A helix rich in alanine and glycine gives a binder little to grip: its small residues form a shallow, largely nonpolar surface, and charged side chains nearby are costly to bury. This was the problem posed by a site on a nuclear transport factor 2 family protein from Mucilaginibacter.

Target sequence: MKKLILIALLAFLGIEVSHAQTAPYKAAYSSNFKIADASYSNKVLTLWKDYENNTLDNHLEWFADTVSMTLADGRTVKGKAENLAGVKAFRGSLKDMKVTIDAFVSLKSVDHNENVVCVWGEEQYTDANGKAVKVSIQEVWGFNRDGKIAMMLQYAQGGGGM

Starting minibinder, 91 residues: MSEEVKEIFELLKKMSKEEIKKAAAKLILATDPEFNREYGEYYFGVKYAESKEEAKEGLEKLLKAAEENKDKLKKGFTFEDYKKAAKALLS

Backbone model:
Amino acid sequence: MKKLILIALLAFLGIEVSHAQTAPYKAAYSSNFKIADASYSNKVLTLWKDYENNTLDNHLEWFADTVSMTLADGRTVKGKAENLAGVKAFRGSLKDMKVTIDAFVSLKSVDHNENVVCVWGEEQYTDANGKAVKVSIQEVWGFNRDGKIAMMLQYAQGGGGM
Amino acid sequence: MSEEVKEIFELLKKMSKEEIKKAAAKLILATDPEFNREYGEYYFGVKYAESKEEAKEGLEKLLKAAEENKDKLKKGFTFEDYKKAAKALLS
Repeated sequence: MKKLILIALLAFLGIEVSHAQTAPYKAAYSSNFKIADASYSNKVLTLWKDYENNTLDNHLEWFADTVSMTLADGRTVKGKAENLAGVKAFRGSLKDMKVTIDAFVSLKSVDHNENVVCVWGEEQYTDANGKAVKVSIQEVWGFNRDGKIAMMLQYAQGGGGM
Repeated sequence: MSEEVKEIFELLKKMSKEEIKKAAAKLILATDPEFNREYGEYYFGVKYAESKEEAKEGLEKLLKAAEENKDKLKKGFTFEDYKKAAKALLS
């Protein structure tokens, strides 16, 4: 008798009740994310600025010694020293780097109790052969319980970023 | 070539391929952007080496470049400290 009024009230509030329906896929991470502290995304954006400026010795203490990075070419590089050596060597070969940030978000996976940052951006540069390059990049940056960067996953269109 | 770099070359003969790759990473971390621009590609010759001999020769090239370009290394870097760090990688 009162159920119709309750249903109408929920529709009036513009709440789409996402019932606890089974998603069509199981995933390692569910959709249960919350917006997290901006300090995490500020760190990631600072690292993008350091990449733009080729000042990659800044903020090395933000990385876990065991950080694992999966690059746009599909390679996974484990270890802080090896990852930082690779990015310094590659970035060093480039000139005229310009970065544009399109979007970013600081998130917390509730199920895993993990902080992650997603960033979308573009890089423009002159490569080692003198060729102009423009690449669209998306990255996911994962933080461990100590607040250090422990993982990064990179995707790119128009070439490989690093 | 300095005695310290010669001693590092002798050390590399005792190191595994993976230890040599880690030693190359430690060297690149001690370089500035101007060095990286000129010699960063030498690091990838070591990183992607398939044999110990290839990795050793690549790191020897990188070490020679570093010795010739000391002004492009971080302040406080010494080949003696680098040798100690590389020795610590030995299993």

All structures and binding outcomes described here were computed, and none came from an assay.

In the starting model, binder helix 2 laid A25, I28 and L29 against target A81, E82, L84 and A85. From binder helix 3, Y43 and F44 covered target A85, G86, A89 and F90, while Y48 reached target R75 on a strand. Each design below made substitutions in the binder, starting from the best design so far, and was compared with it.

## Design 1

With I28D/P33A/F44L, predicted binding fell far below that of the start. Binder I28 had rested on target A85, P33 on target N54, and F44 on target G86, A89 and F90. The variant could not be placed reliably. A carboxylate beside a nonpolar surface and the loss of a broad ring were both plausible causes, but their effects could not be separated.

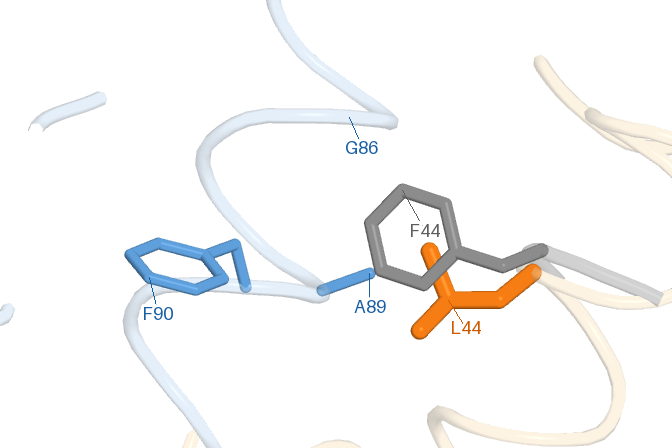
F44L laid onto the earlier pose, with the old side chain gray, the new one orange, and target G86, A89 and F90 blue. Here and below, any dashes link polar atoms that lie close in one sampled model; the description keeps to bonds found in a majority of the models.

## Design 2

After I28V/P33S, predicted affinity was higher, and both substitutions were carried forward. Binder V28 preserved the packing against target A85 and the backbone hydrogen bond to target K88, while S33 only grazed target N54, where proline had packed. A smaller nonpolar side chain apparently sufficed at position 28, although the contacts did not explain the gain.

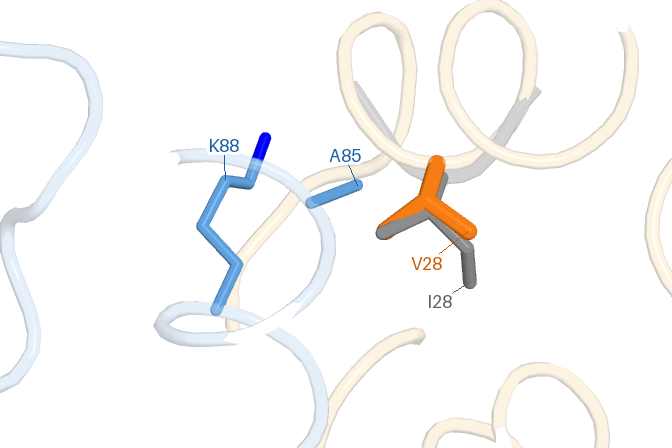
I28V with target A85 and K88.

## Design 3

V28L/Y43F/F44I greatly destabilized the modelled complex and was dropped. All three original residues had lain against the target helix, between A85 and F90, and no dependable arrangement emerged without them. Leucine's longer reach, the missing tyrosine hydroxyl or the exchange of a flat ring for a branched chain could each have spoiled the fit.

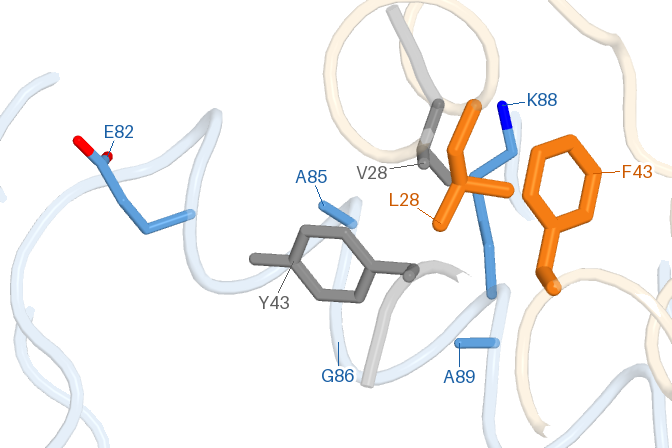
V28L/Y43F with target E82, A85, G86, K88 and A89.

## Design 4

In the model, Y43I/K74Y moved binding sharply downward, leaving the binder's position uncertain. It removed the ring covering target A85, G86 and A89, along with a salt bridge from binder loop residue K74 to target D57. Isoleucine covers less surface than tyrosine, and tyrosine cannot replace a positive charge, so either loss may have mattered.

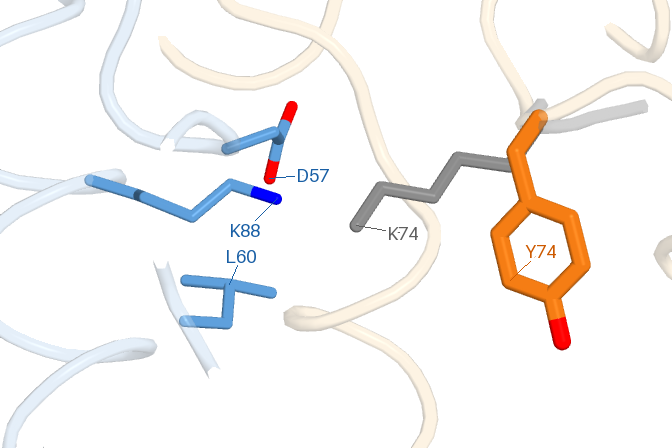
K74Y laid onto the earlier pose, with target D57, L60 and K88.

## Design 5

After F35V, computed affinity was far lower. Binder F35, in helix 3, had made no persistent contact with the target, yet this substitution alone left no convincing complex. The ring may have supported the binder's own fold, a role that the smaller, less helix-friendly valine would fill poorly.

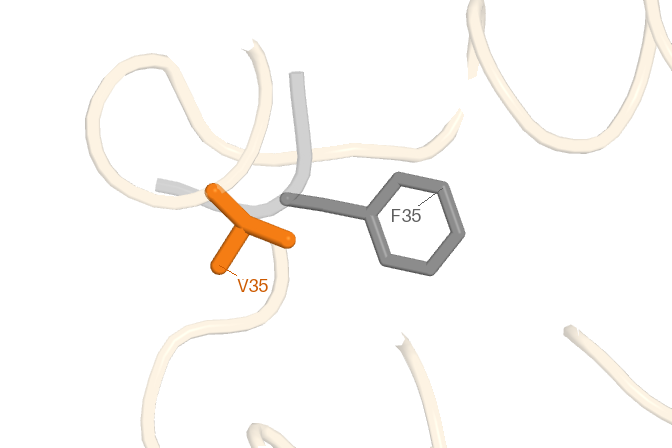
F35V, with no target residue near enough to draw.

## Design 6

S33K/Y43F was predicted to destabilize the complex severely. Binder S33 had only brushed target N54, whereas Y43 had covered target A85, G86 and A89; the new contacts could not be assigned. Y43F had also appeared in design 3, suggesting a role for the hydroxyl, though the added lysine could have been responsible here.

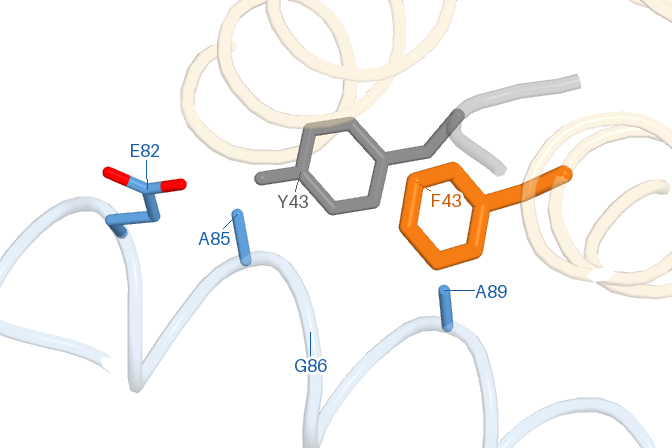
Y43F with target E82, A85, G86 and A89.

## Design 7

Modelled binding dropped steeply with L29W/N36R, and no reliable binding geometry remained. Binder L29 had fitted against target A81 and L84, and N36 against target K88. Tryptophan may have been too bulky for the first spot, while arginine may have brought a repelling charge to the second.

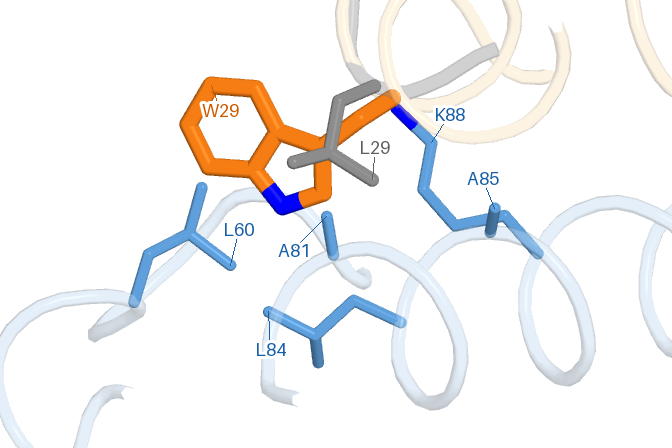
L29W laid onto the earlier pose, with target L60, A81, L84, A85 and K88.

## Design 8

After E67D, predicted affinity was higher, making this the best design so far. The substitution shortened an acidic side chain in binder helix 4 while keeping its charge. Neither version consistently touched the target, so direct contacts offered no explanation.

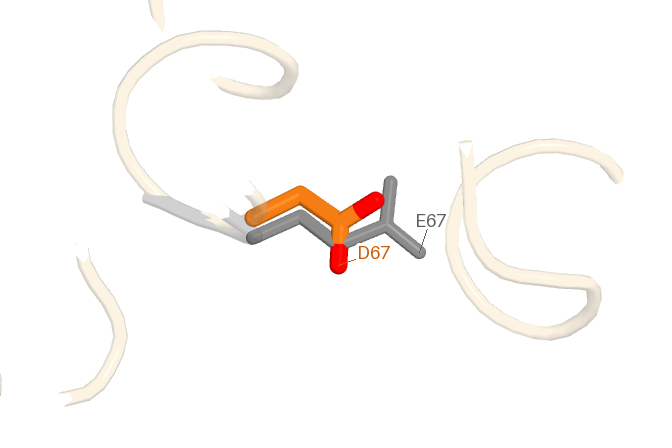
E67D, with no target residue within drawing range.

## Design 9

F35V, now in the presence of D67, greatly destabilized the predicted complex. As before, the binder's phenylalanine had no lasting target contact, and the valine variant could not be positioned with confidence. The repeat was consistent with a structural role for the ring.

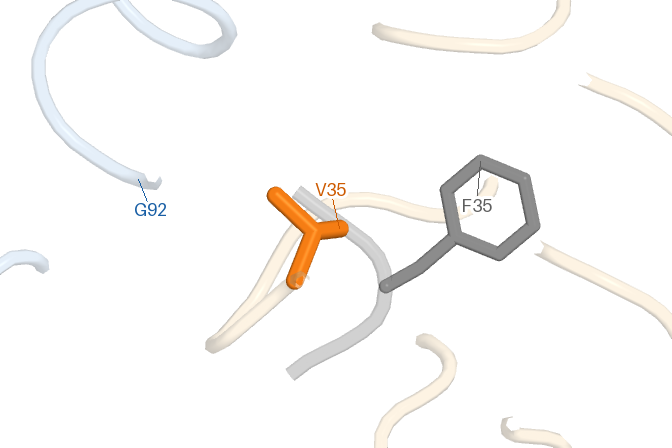
F35V with target G92.

## Design 10

According to the model, K26I/Y42L moved binding neither up nor down appreciably, and it was not kept. These positions, in binder helices 2 and 3, lacked stable target contacts before and after. Elsewhere, binder K47 came near the similarly charged target R75, with no evident net cost.

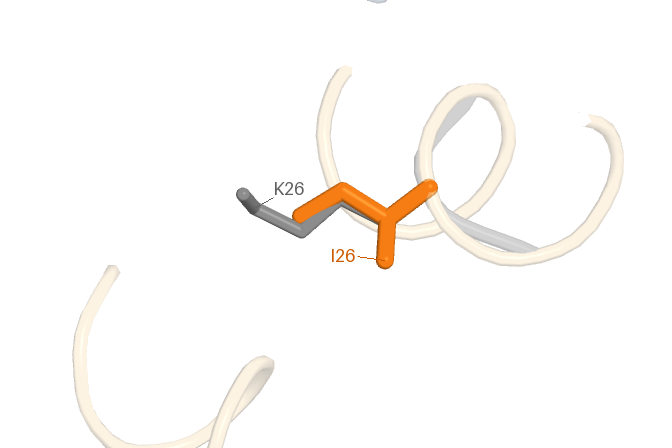
K26I, with no target residue close enough to show.

## Design 11

After N36P, expected affinity was far lower. Binder N36 had leaned on target K88, whereas proline made no sustained contact. Binder A25 also lost target E82, and V28 lost its backbone hydrogen bond to target K88, although R37 gained packing against target A128. Proline cannot donate a backbone hydrogen bond, so it probably distorted helix 3 and shifted the wider interface.

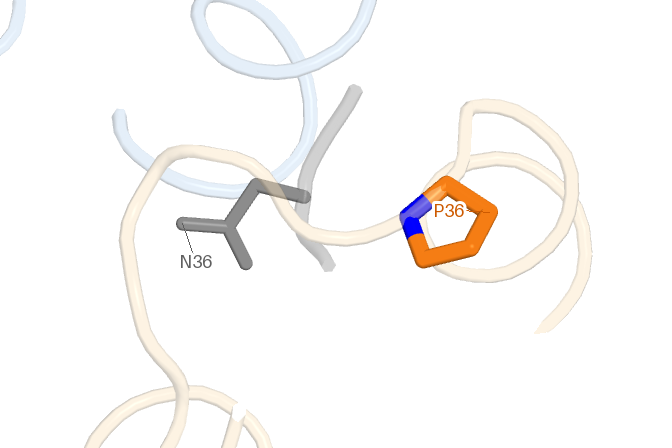
N36P, with the old binder laid onto the new pose and no target residue near enough to draw.

## Design 12

N36W/Y43G strongly destabilized the computed complex, leaving no trustworthy placement. Binder N36 had contacted target K88, and Y43 had covered target A85, G86 and A89. Glycine removes that cover and tends to loosen helices, while tryptophan may have crowded position 36.

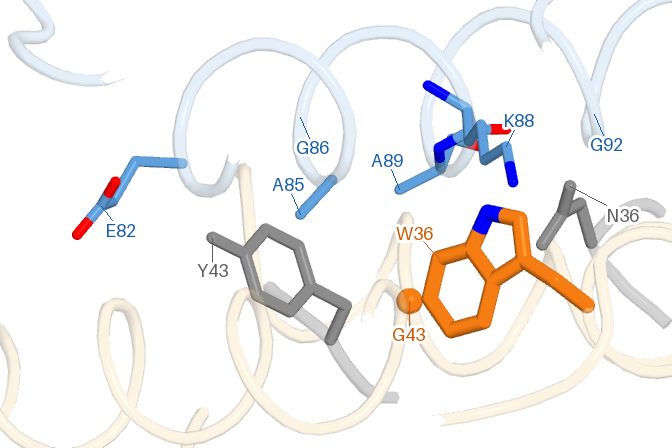
N36W/Y43G with target E82, A85, G86, K88, A89 and G92.

## Design 13

Predicted binding moved upward with K47I/Y48F, and both substitutions were carried forward. In binder helix 3, K47 had scarcely reached target V77, but I47 packed against both target V77 and E82. Binder F48 gave up tyrosine's hydrogen bond to target R75, kept the packing there and added target V77. Better nonpolar coverage of that valine was a likely benefit of the pair.

Contacts shifted elsewhere too. Binder V28, T31 and N36 released target K88, while L29 gained target A85, N36 gained target A89, and S33 formed a hydrogen bond to target N54.

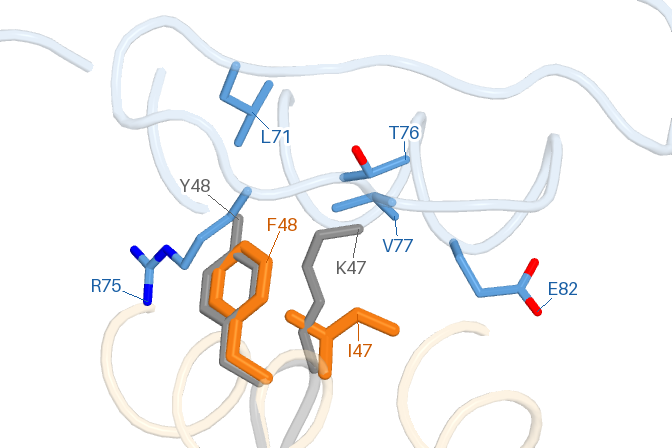
K47I/Y48F, with the old binder laid onto the new pose, beside target L71, R75, T76, V77 and E82.

## Design 14

After A25I/I47F, modelled affinity was much lower, and the binder found no well-defined position. Binder A25 had sat against target A81 and E82, and I47 against target V77 and E82. Both substitutions added bulk where the surfaces already met, so crowding at either was a reasonable inference.

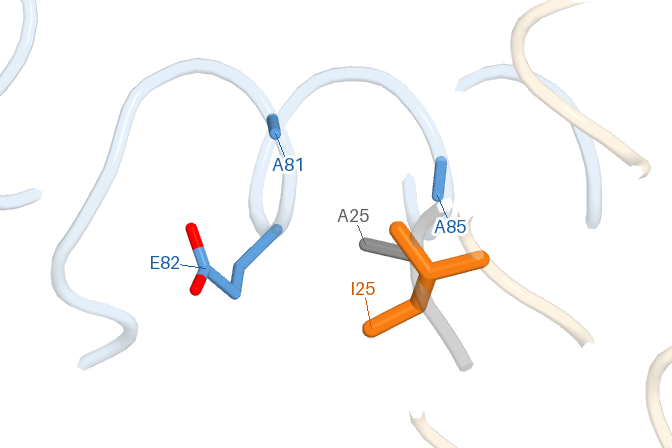
A25I with target A81, E82 and A85.

## Design 15

R37Y/I47M greatly destabilized the predicted complex. Binder R37 had touched target S93 and lain near the positive target K95. Tyrosine removed that charge pairing, packed against both residues and made a backbone-to-backbone hydrogen bond with target G92. Binder M47 kept target V77 but traded target E82 for G86, and S33 lost its hydrogen bond to target N54. Methionine's flexibility may have carried a cost, but these contacts did not account for so large a decline.

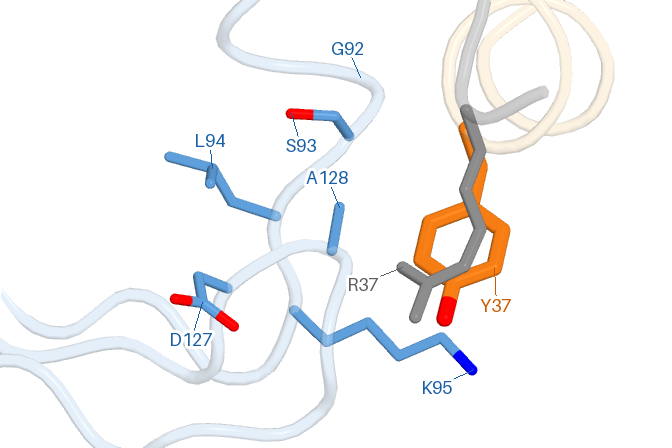
R37Y with target G92, S93, L94, K95, D127 and A128.

## Design 16

With L73F, computed binding stayed about level, and the substitution was not retained. Neither side chain at this binder loop position engaged the target steadily. Binder F48 gained target L71 and R37 moved from target S93 to G92, while S33 and N36 lost target N54 and A89, respectively. These changes may have offset each other.

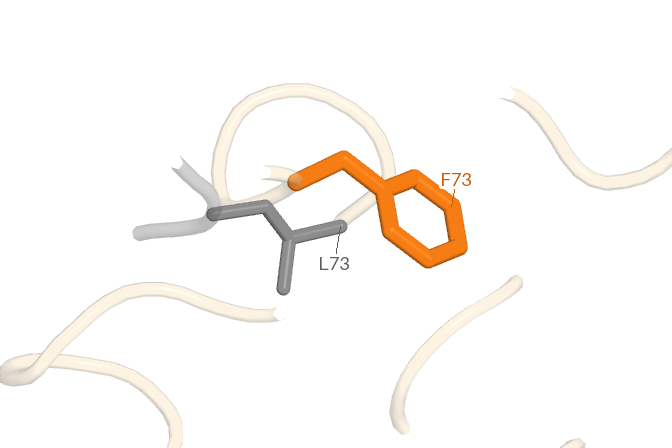
L73F, with no target residue near enough to show.

## Design 17

After R37K/F48Y, predicted affinity was about the same, so design 13 remained the best design so far. Binder K37 still met target S93, without arginine's close approach to target K95, and Y48 still met target R75 and V77. The hydrogen bond from binder S33 to target N54 disappeared. Either ring seemed acceptable at position 48, hinting, without isolating it, that I47 mattered more in design 13.

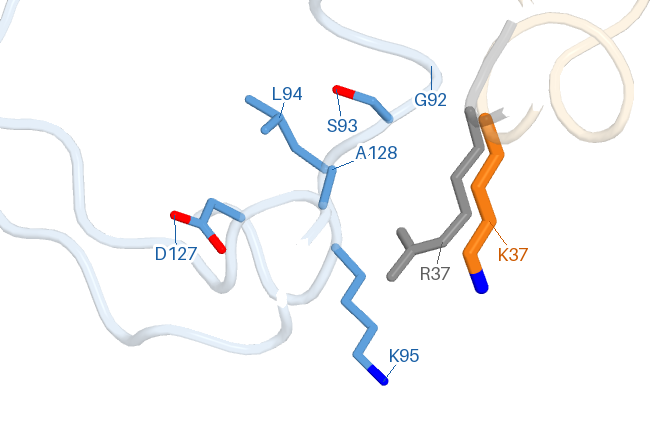
R37K with target G92, S93, L94, K95, D127 and A128.

## Design 18

I20L/T31G/G76D stabilized the modelled complex and was kept. Binder position 20 lay in helix 2 and the others in loops, all without regular target contact before or after. Binder F48 gained target L71 and R37 moved away from target K95, while S33 and N36 lost target N54 and A89, respectively. The binder may have settled differently, but similar contact changes had brought no gain in design 16, so the cause remained unclear.

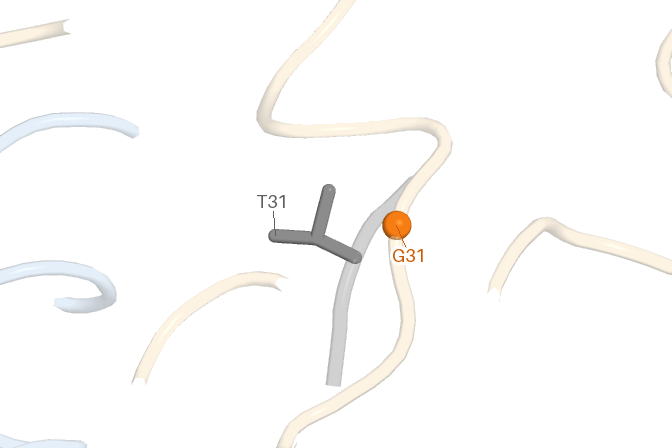
T31G, with no target residue close enough to draw.

## What the predictions favored

Design 18 was the best overall, with far better predicted binding than the start and a confidently modelled interface. It carried I20L/I28V/T31G/P33S/K47I/Y48F/E67D/G76D.

Final sequence: MSEEVKEIFELLKKMSKEELKKAAAKLVLAGDSEFNREYGEYYFGVIFAESKEEAKEGLEKLLKAADENKDKLKKDFTFEDYKKAAKALLS

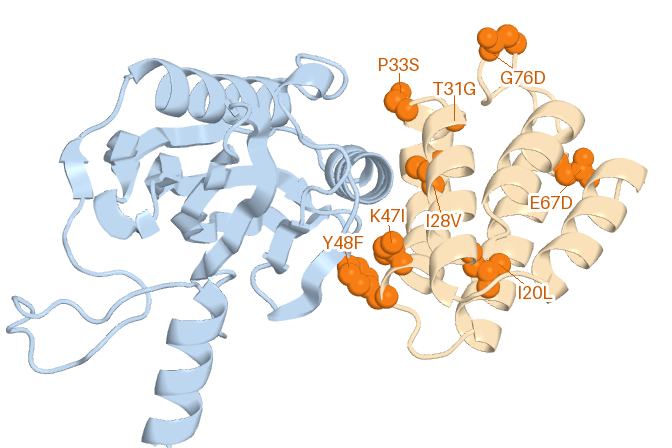
The final complex, with the target pale blue, the binder pale orange and side chains that differ from the start as orange spheres.

The predictions favored compact nonpolar side chains on binder helix 2: A25 against target A81 and E82, V28 against target A85, and L29 across target A81, L84 and A85. Beside them, binder K22 formed a salt bridge with target E82.

On binder helix 3, they favored aromatic rings over the target's small residues. Y43 covered target A85 and G86 and hydrogen-bonded to the backbone of target E82, while F44 covered target G86, A89 and F90. Every design replacing either residue fared far worse, though always with other substitutions present. Toward the target's strand residues, the preferred pairing was a branched aliphatic I47 on target V77 and E82 with a ring at position 48, where phenylalanine reached target L71, R75 and V77. Binder R37 met target G92, and lysine seemed tolerable in its place.

The clearest things to avoid were proline at binder position 36 and valine at position 35, each disfavored on its own. Combined substitutions also argued, less directly, against charge at position 28 and extra bulk at positions 25, 29 and 47.